An isoleucine on a helix of the RelE toxin from Desulfobacterales lies where two loops of the starting nanobody meet. Around it, the site combines nonpolar patches with several acidic side chains.

Target: MKNRWHIVYCDEQMDPCPVTEFIDGCDQKHQVKIIRFLSLLEEMGPTLPRPYADLLRDGIHELRIKLSGDQVRMLYFFCFRKFIVFYVAFVKNTRKVPEKFIDRVKRYRSHFLYNVTPEALEDLVNGVL

Starting nanobody: QVQLVESGGGLVQAGGSLRLSCAASGATIRHYSITWFRQAPGKEREFVAAVGPFGGDTTYLPSVKGRFTISRDNAKNTVYLQMSSLKPEDTAVYYCGGGRGTSATAESDINYWGQGTQVTVSS

In silico complex, binder last:
């Protein structure tokens, strides 16, 4: 089974990293479910359909996960044709994803793309220096 | 550069137990699937058990399910394989491997390999 898309978390660029803090704060049952949804995204990439994922705006996407009644959103973007970069996760308690989260991910994306090369990401995921 | 080091192998009598460790350095392993493989003399390397990233799901070779338990301690940057009810057929060199995918049950999923630790189960 070929793994075409590679997931990258923000803790490669910053500490603390909001999305990994969210996952670490979940119990194991919830972490297992989160990873299963990440596996779907890893396999399908941009073709992962509703209700699992959706484009919010400006290239910022949401992964939708229900954890014991909570509507969790994990926000990400695609880059360099191969990578899926996650920045933040939260429990959605409003009809729309708050604009502040989308804007935060956009700012992170700008920082990420300025500081990180496709070659560096290839080395990270393939274990090559 | 990520380095993986296995330990805890040795000689044990059938029915006995061993705990293997796979300690990582050079990166935090919480993003990695960590997988144990084993290779007996004259045989191909085979999958034994895997654990997904963070506290992710576990997968086992059917012949070891119920006898082996894989676990991870991300704070210690280490993955364990608790082996119990050992049989002579479990004799092999055990390797840990790591990959960035959400699962890693095939050798092609593995980017980093340890050097291996010998497990010998006498009858």
């Amino acid at each position: 089974m070929k793994n075409r898309w590679h997931i990258v978390y923000c803790d490669e660029q910053m500490d603390p990293c909001p999305v990994t803090e969210f996952i670490d704060g979940c119990d194991q049952k919830h972490q297992v479910k989160i990873i299963r949804f990440l596996s779907l995204l890893e396999e399908m990439g941009p073709t992962l359909p509703r209700p699992y994922a959706d484009l919010l705006r400006d290239g910022i996407h949401e992964l939708r996960i229900k954890l014991s009644g909570d509507q969790v959103r994990m926000l990400y973007f695609f880059c360099f044709r191969k990578f899926i970069v996650f920045y933040v996760a939260f429990v959605k308690n409003t009809r729309k994803v708050p604009e502040k989260f989308i804007d935060r991910v956009k700012r992170y994306r700008s920082h990420f793309l300025y500081n990180v090369t496709p070659e560096a990401l290839e080395d990270l995921v393939n274990g090559v220096l | 550069q990520v380095q993986l080091v296995e330990s805890g192998g040795g000689l044990v009598q059938a029915g006995g137990s061993l705990r293997l460790s796979c300690a990582a350095s050079g990166a935090t392993i919480r993003h990695y699937s960590i997988t144990w493989f084993r290779q007996a003399p004259g045989k191909e390397r085979e999958f034994v058990a895997a654990v997904g990233p963070f506290g992710g799901d576990t997968t086992y070779l059917p012949s070891v399910k119920g006898r082996f338990t894989i676990s991870r301690d991300n704070a210690k940057n280490t993955v364990y394989l608790q082996m119990s009810s050992l049989k002579p057929e479990d004799t092999a060199v055990y390797y840990c491997g790591g990959g960035r995918g959400t699962s890693a049950t095939a050798e092609s999923d593995i980017n980093y390999w340890g050097q291996g630790t010998q497990v010998t189960v006498s009858s």

Numbering is sequential along each chain. All structures and changes in binding are computational predictions, with no laboratory measurement behind them.

The isoleucine, target Ile35, touches binder Pro53 in CDR2 and Thr102 in CDR3. CDR1 faces target Asp11 and Asp24, while CDR3 also reaches the target's C-terminal end. Mutations are always in the binder, and each mutant is compared with the template, the best design so far.

With F54W+G101K+N111S, the modelled interface improves. In CDR2, Trp54 keeps the phenylalanine's packing on target Tyr9, Thr20 and Ile23, extends to Gln31 and Ile35, and hydrogen-bonds to Asp24, as suits a larger ring with an NH donor. In CDR3, Lys101 packs on target Glu42, which glycine only grazed, although it nears the like-charged Arg4. Ser111 adds a hydrogen bond to the target's Val125 backbone. The contributions cannot be separated, and all three mutations enter the template.

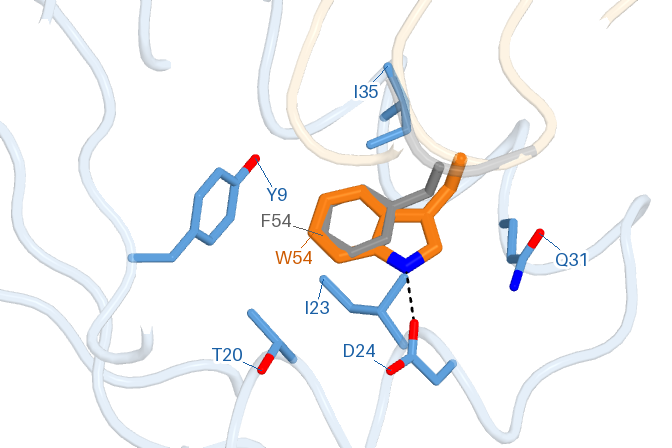
F54W beside target Tyr9, Ile23, Asp24 and Ile35, with the old side chain gray, the new one orange and target residues blue. Only one of the repeated predictions is pictured each time, with dashes for its possible hydrogen bonds; some don't hold up in repeat predictions, and the text doesn't count them.

W54R+S111N makes the modelled interface deteriorate sharply. Arg54 forms salt bridges with target Asp11 and Asp24 but gives up the packing on Tyr9, Ile23, Gln31 and Ile35, and Asn111 loses the backbone hydrogen bond. Since Asn111 merely restores the starting residue, the likelier cause is that charge pairing cannot replace a ring on this partly nonpolar patch.

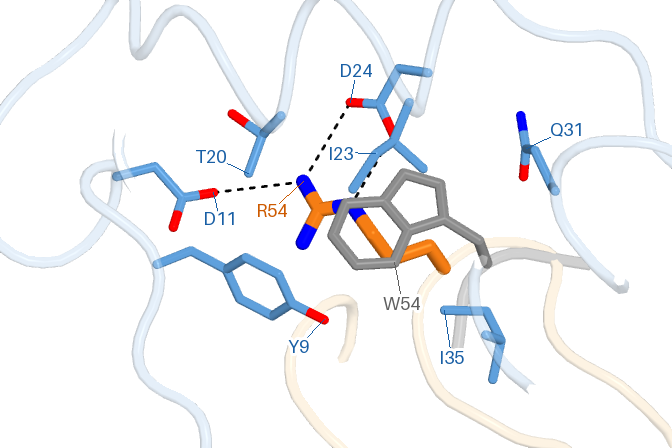
W54R with target Asp11, Ile23, Asp24 and Ile35.

A large deterioration also follows R100F+T102Q, in CDR3. No reliable pose emerges, so only the old contacts offer clues. Arg100 pairs with target Glu12, which phenylalanine cannot do. Thr102 packs on target Ile35 and Leu38 while hydrogen-bonding to Ser39 and Glu42, a niche that may be too tight for glutamine.

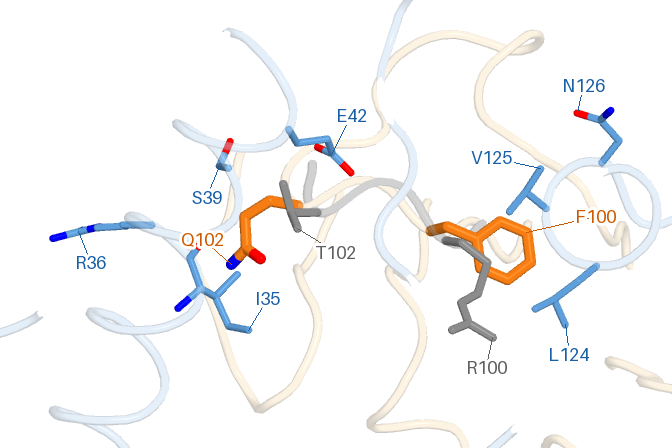
R100F+T102Q laid onto the template's pose, near target Ile35, Ser39, Glu42 and Leu124.

For W54L+R100H+K101Y, the modelled interface is much poorer, and the binder's placement is uncertain. The mutant removes both the ring at 54 and the arginine that pairs with target Glu12, along with the lysine beside Glu42. Any of these losses could be responsible.

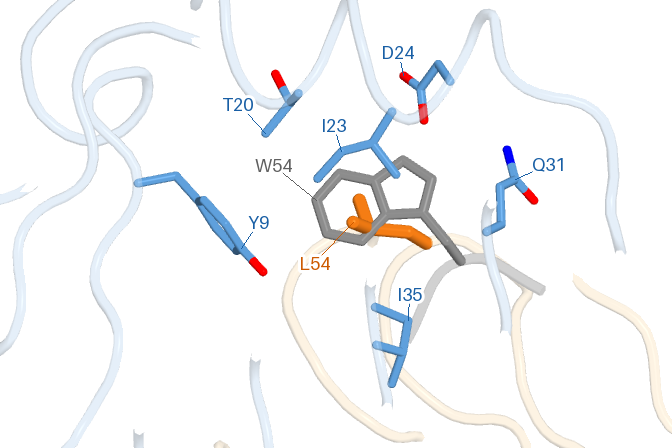
W54L with target Tyr9, Thr20, Ile23 and Asp24.

W54Y+K101R improves the modelled interface. Tyr54 touches less than tryptophan did, retaining only target Ile23 and Gln31. Arg101, however, forms a salt bridge with target Glu42, hydrogen-bonds to the Trp5 backbone, and packs on His6 and Arg4 despite the latter's like charge. Its broad guanidinium group plausibly supplies the gain, though neither mutation is tested alone. Both are carried forward.

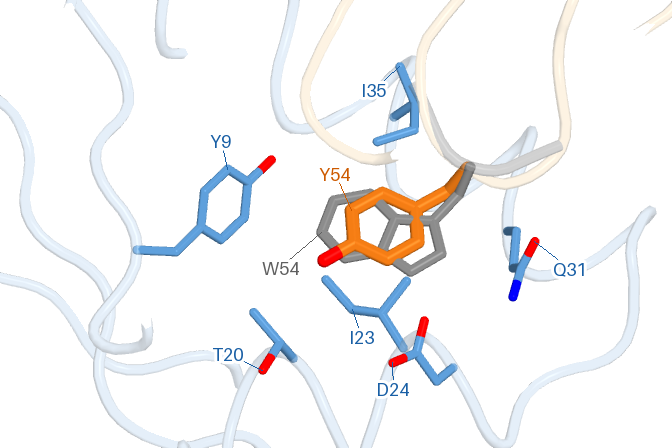
W54Y with target Tyr9, Ile23, Asp24 and Gln31.

The modelled interface deteriorates markedly with R101K+T102Y+Y112F, all in CDR3. Lys101 stays against target Arg4 but loses Trp5, His6 and Glu42. Tyr102 reaches target Arg36 yet forfeits Leu38 and the side-chain hydrogen bonds to Ser39 and Glu42, suggesting that the ring is too bulky. Phe112 touches target Gly127 as tyrosine did. The template's salt bridge between binder Asp109 and target Arg4 also disappears.

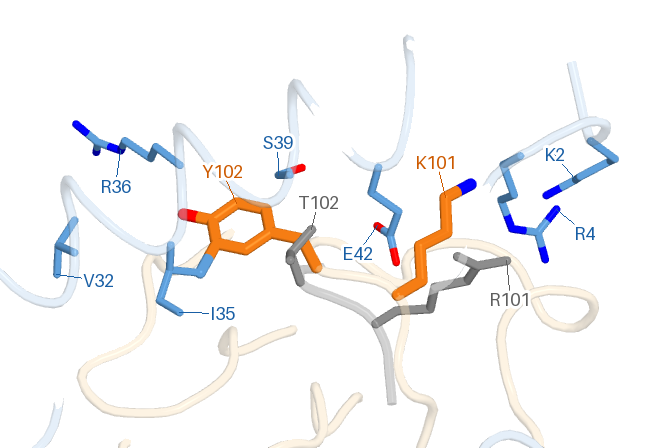
T102Y and R101K with target Arg4, Ile35, Ser39 and Glu42.

R100M+S103M+D109A likewise causes a steep deterioration. These CDR3 mutations remove the salt bridges from Arg100 to target Glu12 and from Asp109 to target Arg4. The uncharged replacements only brush the target, and Met103 adds little over serine. The binder shifts, with its His31 moving from target Tyr9 and Asp11 toward Asp24, which suggests that the charge pairs help position it.

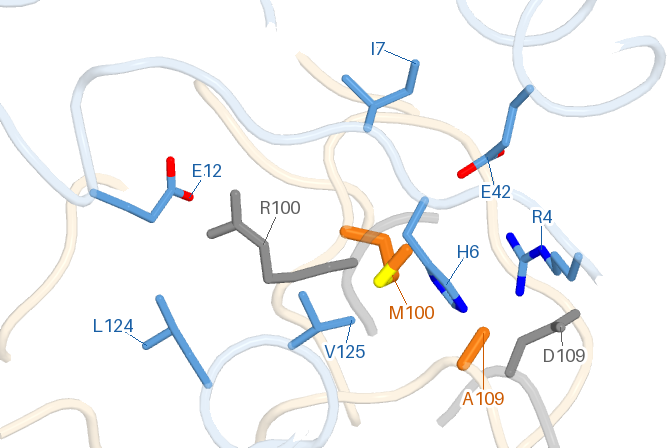
R100M and D109A with target Arg4, Glu12, Leu124 and Val125.

With H31R+D57P+D109M, the modelled interface is far weaker. In CDR1, Arg31 gains a salt bridge to target Asp11 but loses histidine's packing on Tyr9. In CDR2, Pro57 packs on target Ile35 and Arg36 but cannot pair with Arg36 as aspartate did. Met109 finds no stable partner, and binder Arg101 loses its salt bridge to Glu42. The new charge pair apparently fails to offset those removed.

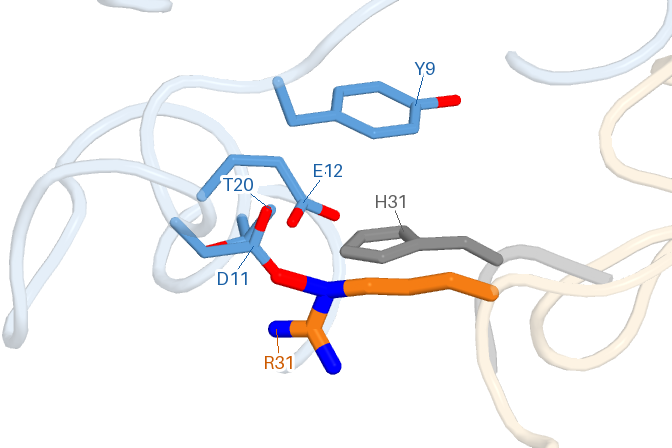
H31R with target Tyr9, Asp11, Glu12 and Thr20.

H31M+S111T+Y112S leads to a pronounced deterioration. Met31 still packs on target Tyr9 but cannot donate histidine's hydrogen bond to Asp11. Thr111 loses the bond to the Val125 backbone despite keeping a hydroxyl, and the small Ser112 no longer rests on Gly127. With binder Gln1 also leaving target Leu129, the hold on the C-terminal end appears to loosen.

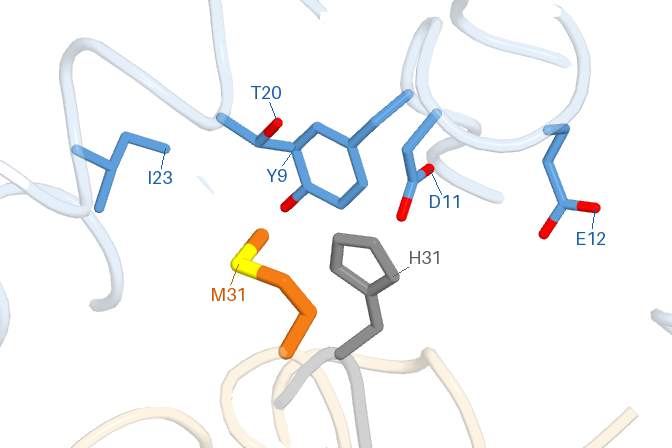
H31M with target Tyr9, Asp11 and Thr20.

The modelled interface also falls well below the template's with R100Y+S111N. Tyr100 gives up the salt bridge to target Glu12 and the packing on Leu124, while Asn111 loses the Val125 hydrogen bond. The binder shifts much as it did in the mutant carrying Met100, consistent with Arg100 acting as an anchor.

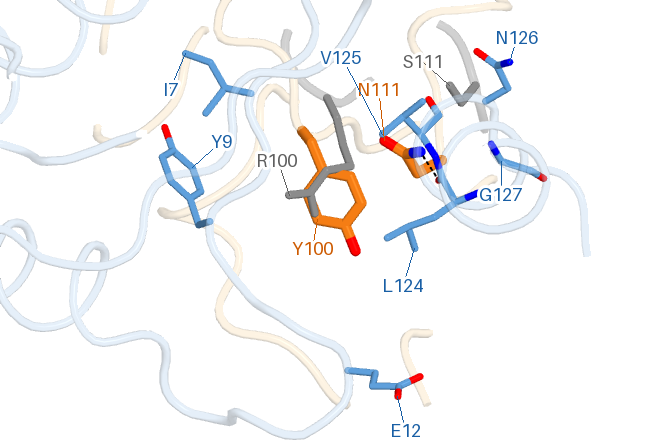
R100Y+S111N with target Glu12, Leu124, Val125 and Asn126.

R30D+T102S produces a severe deterioration. In CDR1, Asp30 replaces a salt bridge to target Asp24 with a probably repulsive like charge. Ser102 preserves hydrogen bonds to target Ser39 and Glu42 but, lacking threonine's methyl group, no longer packs on Ile35 or Leu38. Either mutation could account for the result.

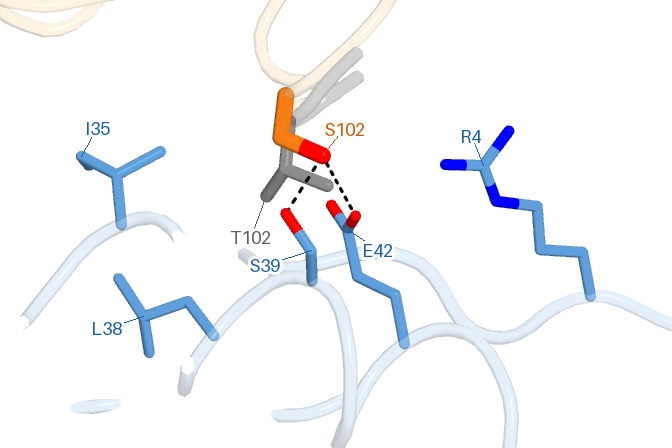
T102S with target Ile35, Leu38, Ser39 and Glu42.

Under H31W+D109Y+S111W, the modelled interface deteriorates greatly and has no dependable geometry. Large rings replace smaller polar residues that bond to target Asp11, Arg4 and the Val125 backbone. Crowding and lost polar contacts are both plausible causes.

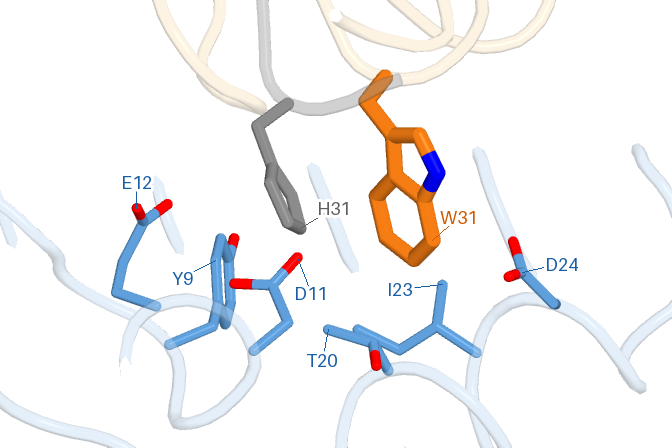
H31W with target Tyr9, Asp11, Glu12 and Thr20.

R30H+Y54I+D109Y brings another large deterioration, again without a trustworthy pose. The mutant removes the charges that pair with target Asp24 and Arg4, and puts a branched side chain where a ring lay on Ile23 and Gln31. Their separate effects remain unknown.

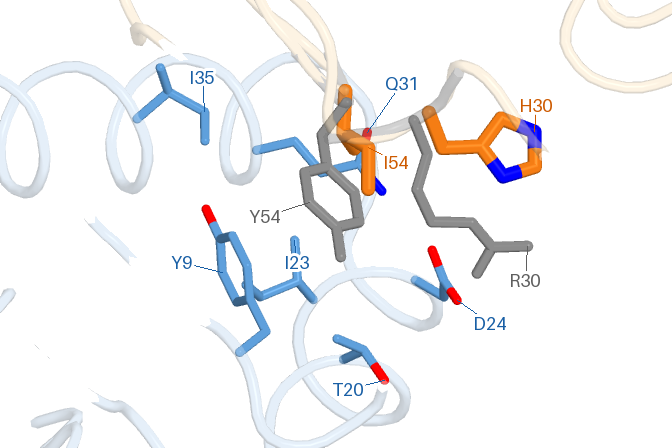
Y54I and R30H laid onto the template's pose, near target Thr20, Ile23, Asp24 and Gln31.

With H31R+G55S+S111N, the modelled interface deteriorates substantially. Arg31 leaves target Tyr9 but pairs with Asp11 and Glu12. In CDR2, Ser55 keeps glycine's backbone bond to target Gln31 and adds contacts with Gln28 and Gln31, while Asn111 retains the Val125 bond this time. These local contacts explain the result poorly, although binder Arg101 does lose His6 and its salt bridge to Glu42.

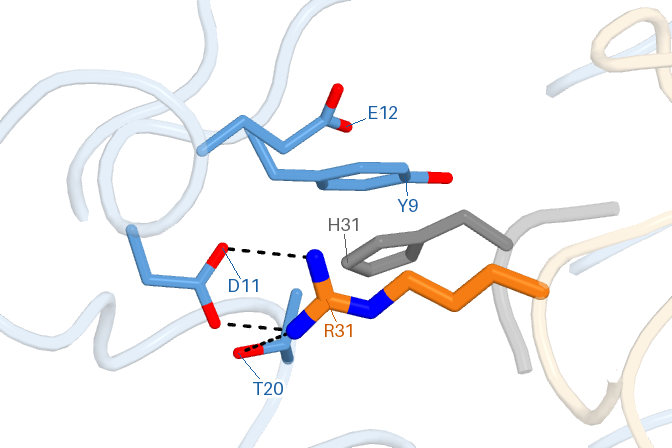
H31R with target Tyr9, Asp11, Glu12 and Thr20.

G55T+G56R+D109G leaves the modelled interface much worse, with the pose unresolved. In the template, Gly55 bonds through its backbone to target Gln31 and Gly56 skims Val32, so larger residues may crowd the helix or strain CDR2. Gly109 also removes the charge that pairs with target Arg4.

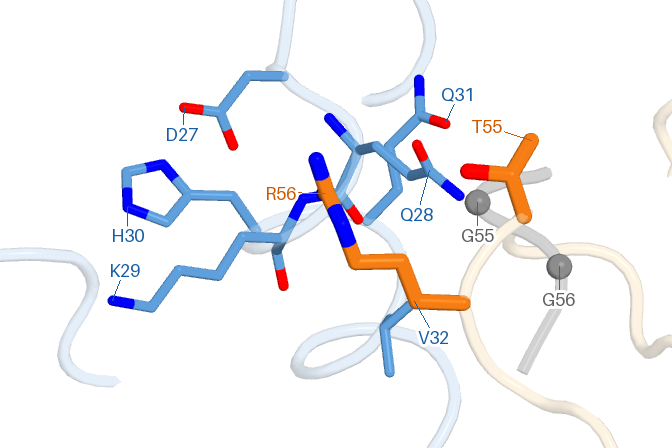
G55T and G56R laid onto the template's pose, near target Gln28, Gln31 and Val32.

The best design overall is the starting nanobody with F54Y+G101R+N111S. Its modelled interface improves on the original and is predicted with confidence.

Final design: QVQLVESGGGLVQAGGSLRLSCAASGATIRHYSITWFRQAPGKEREFVAAVGPYGGDTTYLPSVKGRFTISRDNAKNTVYLQMSSLKPEDTAVYYCGGGRRTSATAESDISYWGQGTQVTVSS

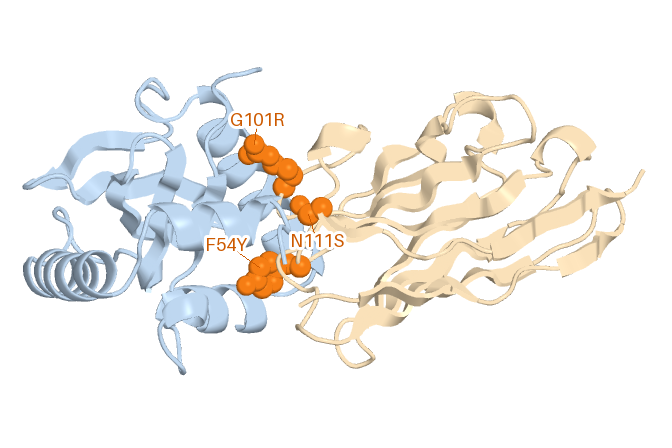
The final complex, with the target pale blue, the binder pale orange and side chains that differ from the start as orange spheres.

Because every mutant combines mutations, the preferences at single positions are inferences. The predictions favor a binder that matches this target's charges, with Arg30, Arg100 and Arg101 facing target Asp24, Glu12 and Glu42, and Asp57 and Asp109 facing target Arg36 and Arg4. They favor an aromatic ring at 54 against Ile23, and at 102 a threonine, whose methyl and hydroxyl suit the mixed surface from Ile35 to Glu42. Histidine at 31 combines packing on Tyr9 with a bond to Asp11, while Ser111 and Tyr112 hold the target's C-terminal end.

On this evidence, designs should avoid neutralizing or reversing the paired charges, resizing Thr102, and enlarging the glycines at 55 and 56. New salt bridges that come at the cost of ring packing, as with arginine at 31 or 54, appear only in mutants predicted to bind less well.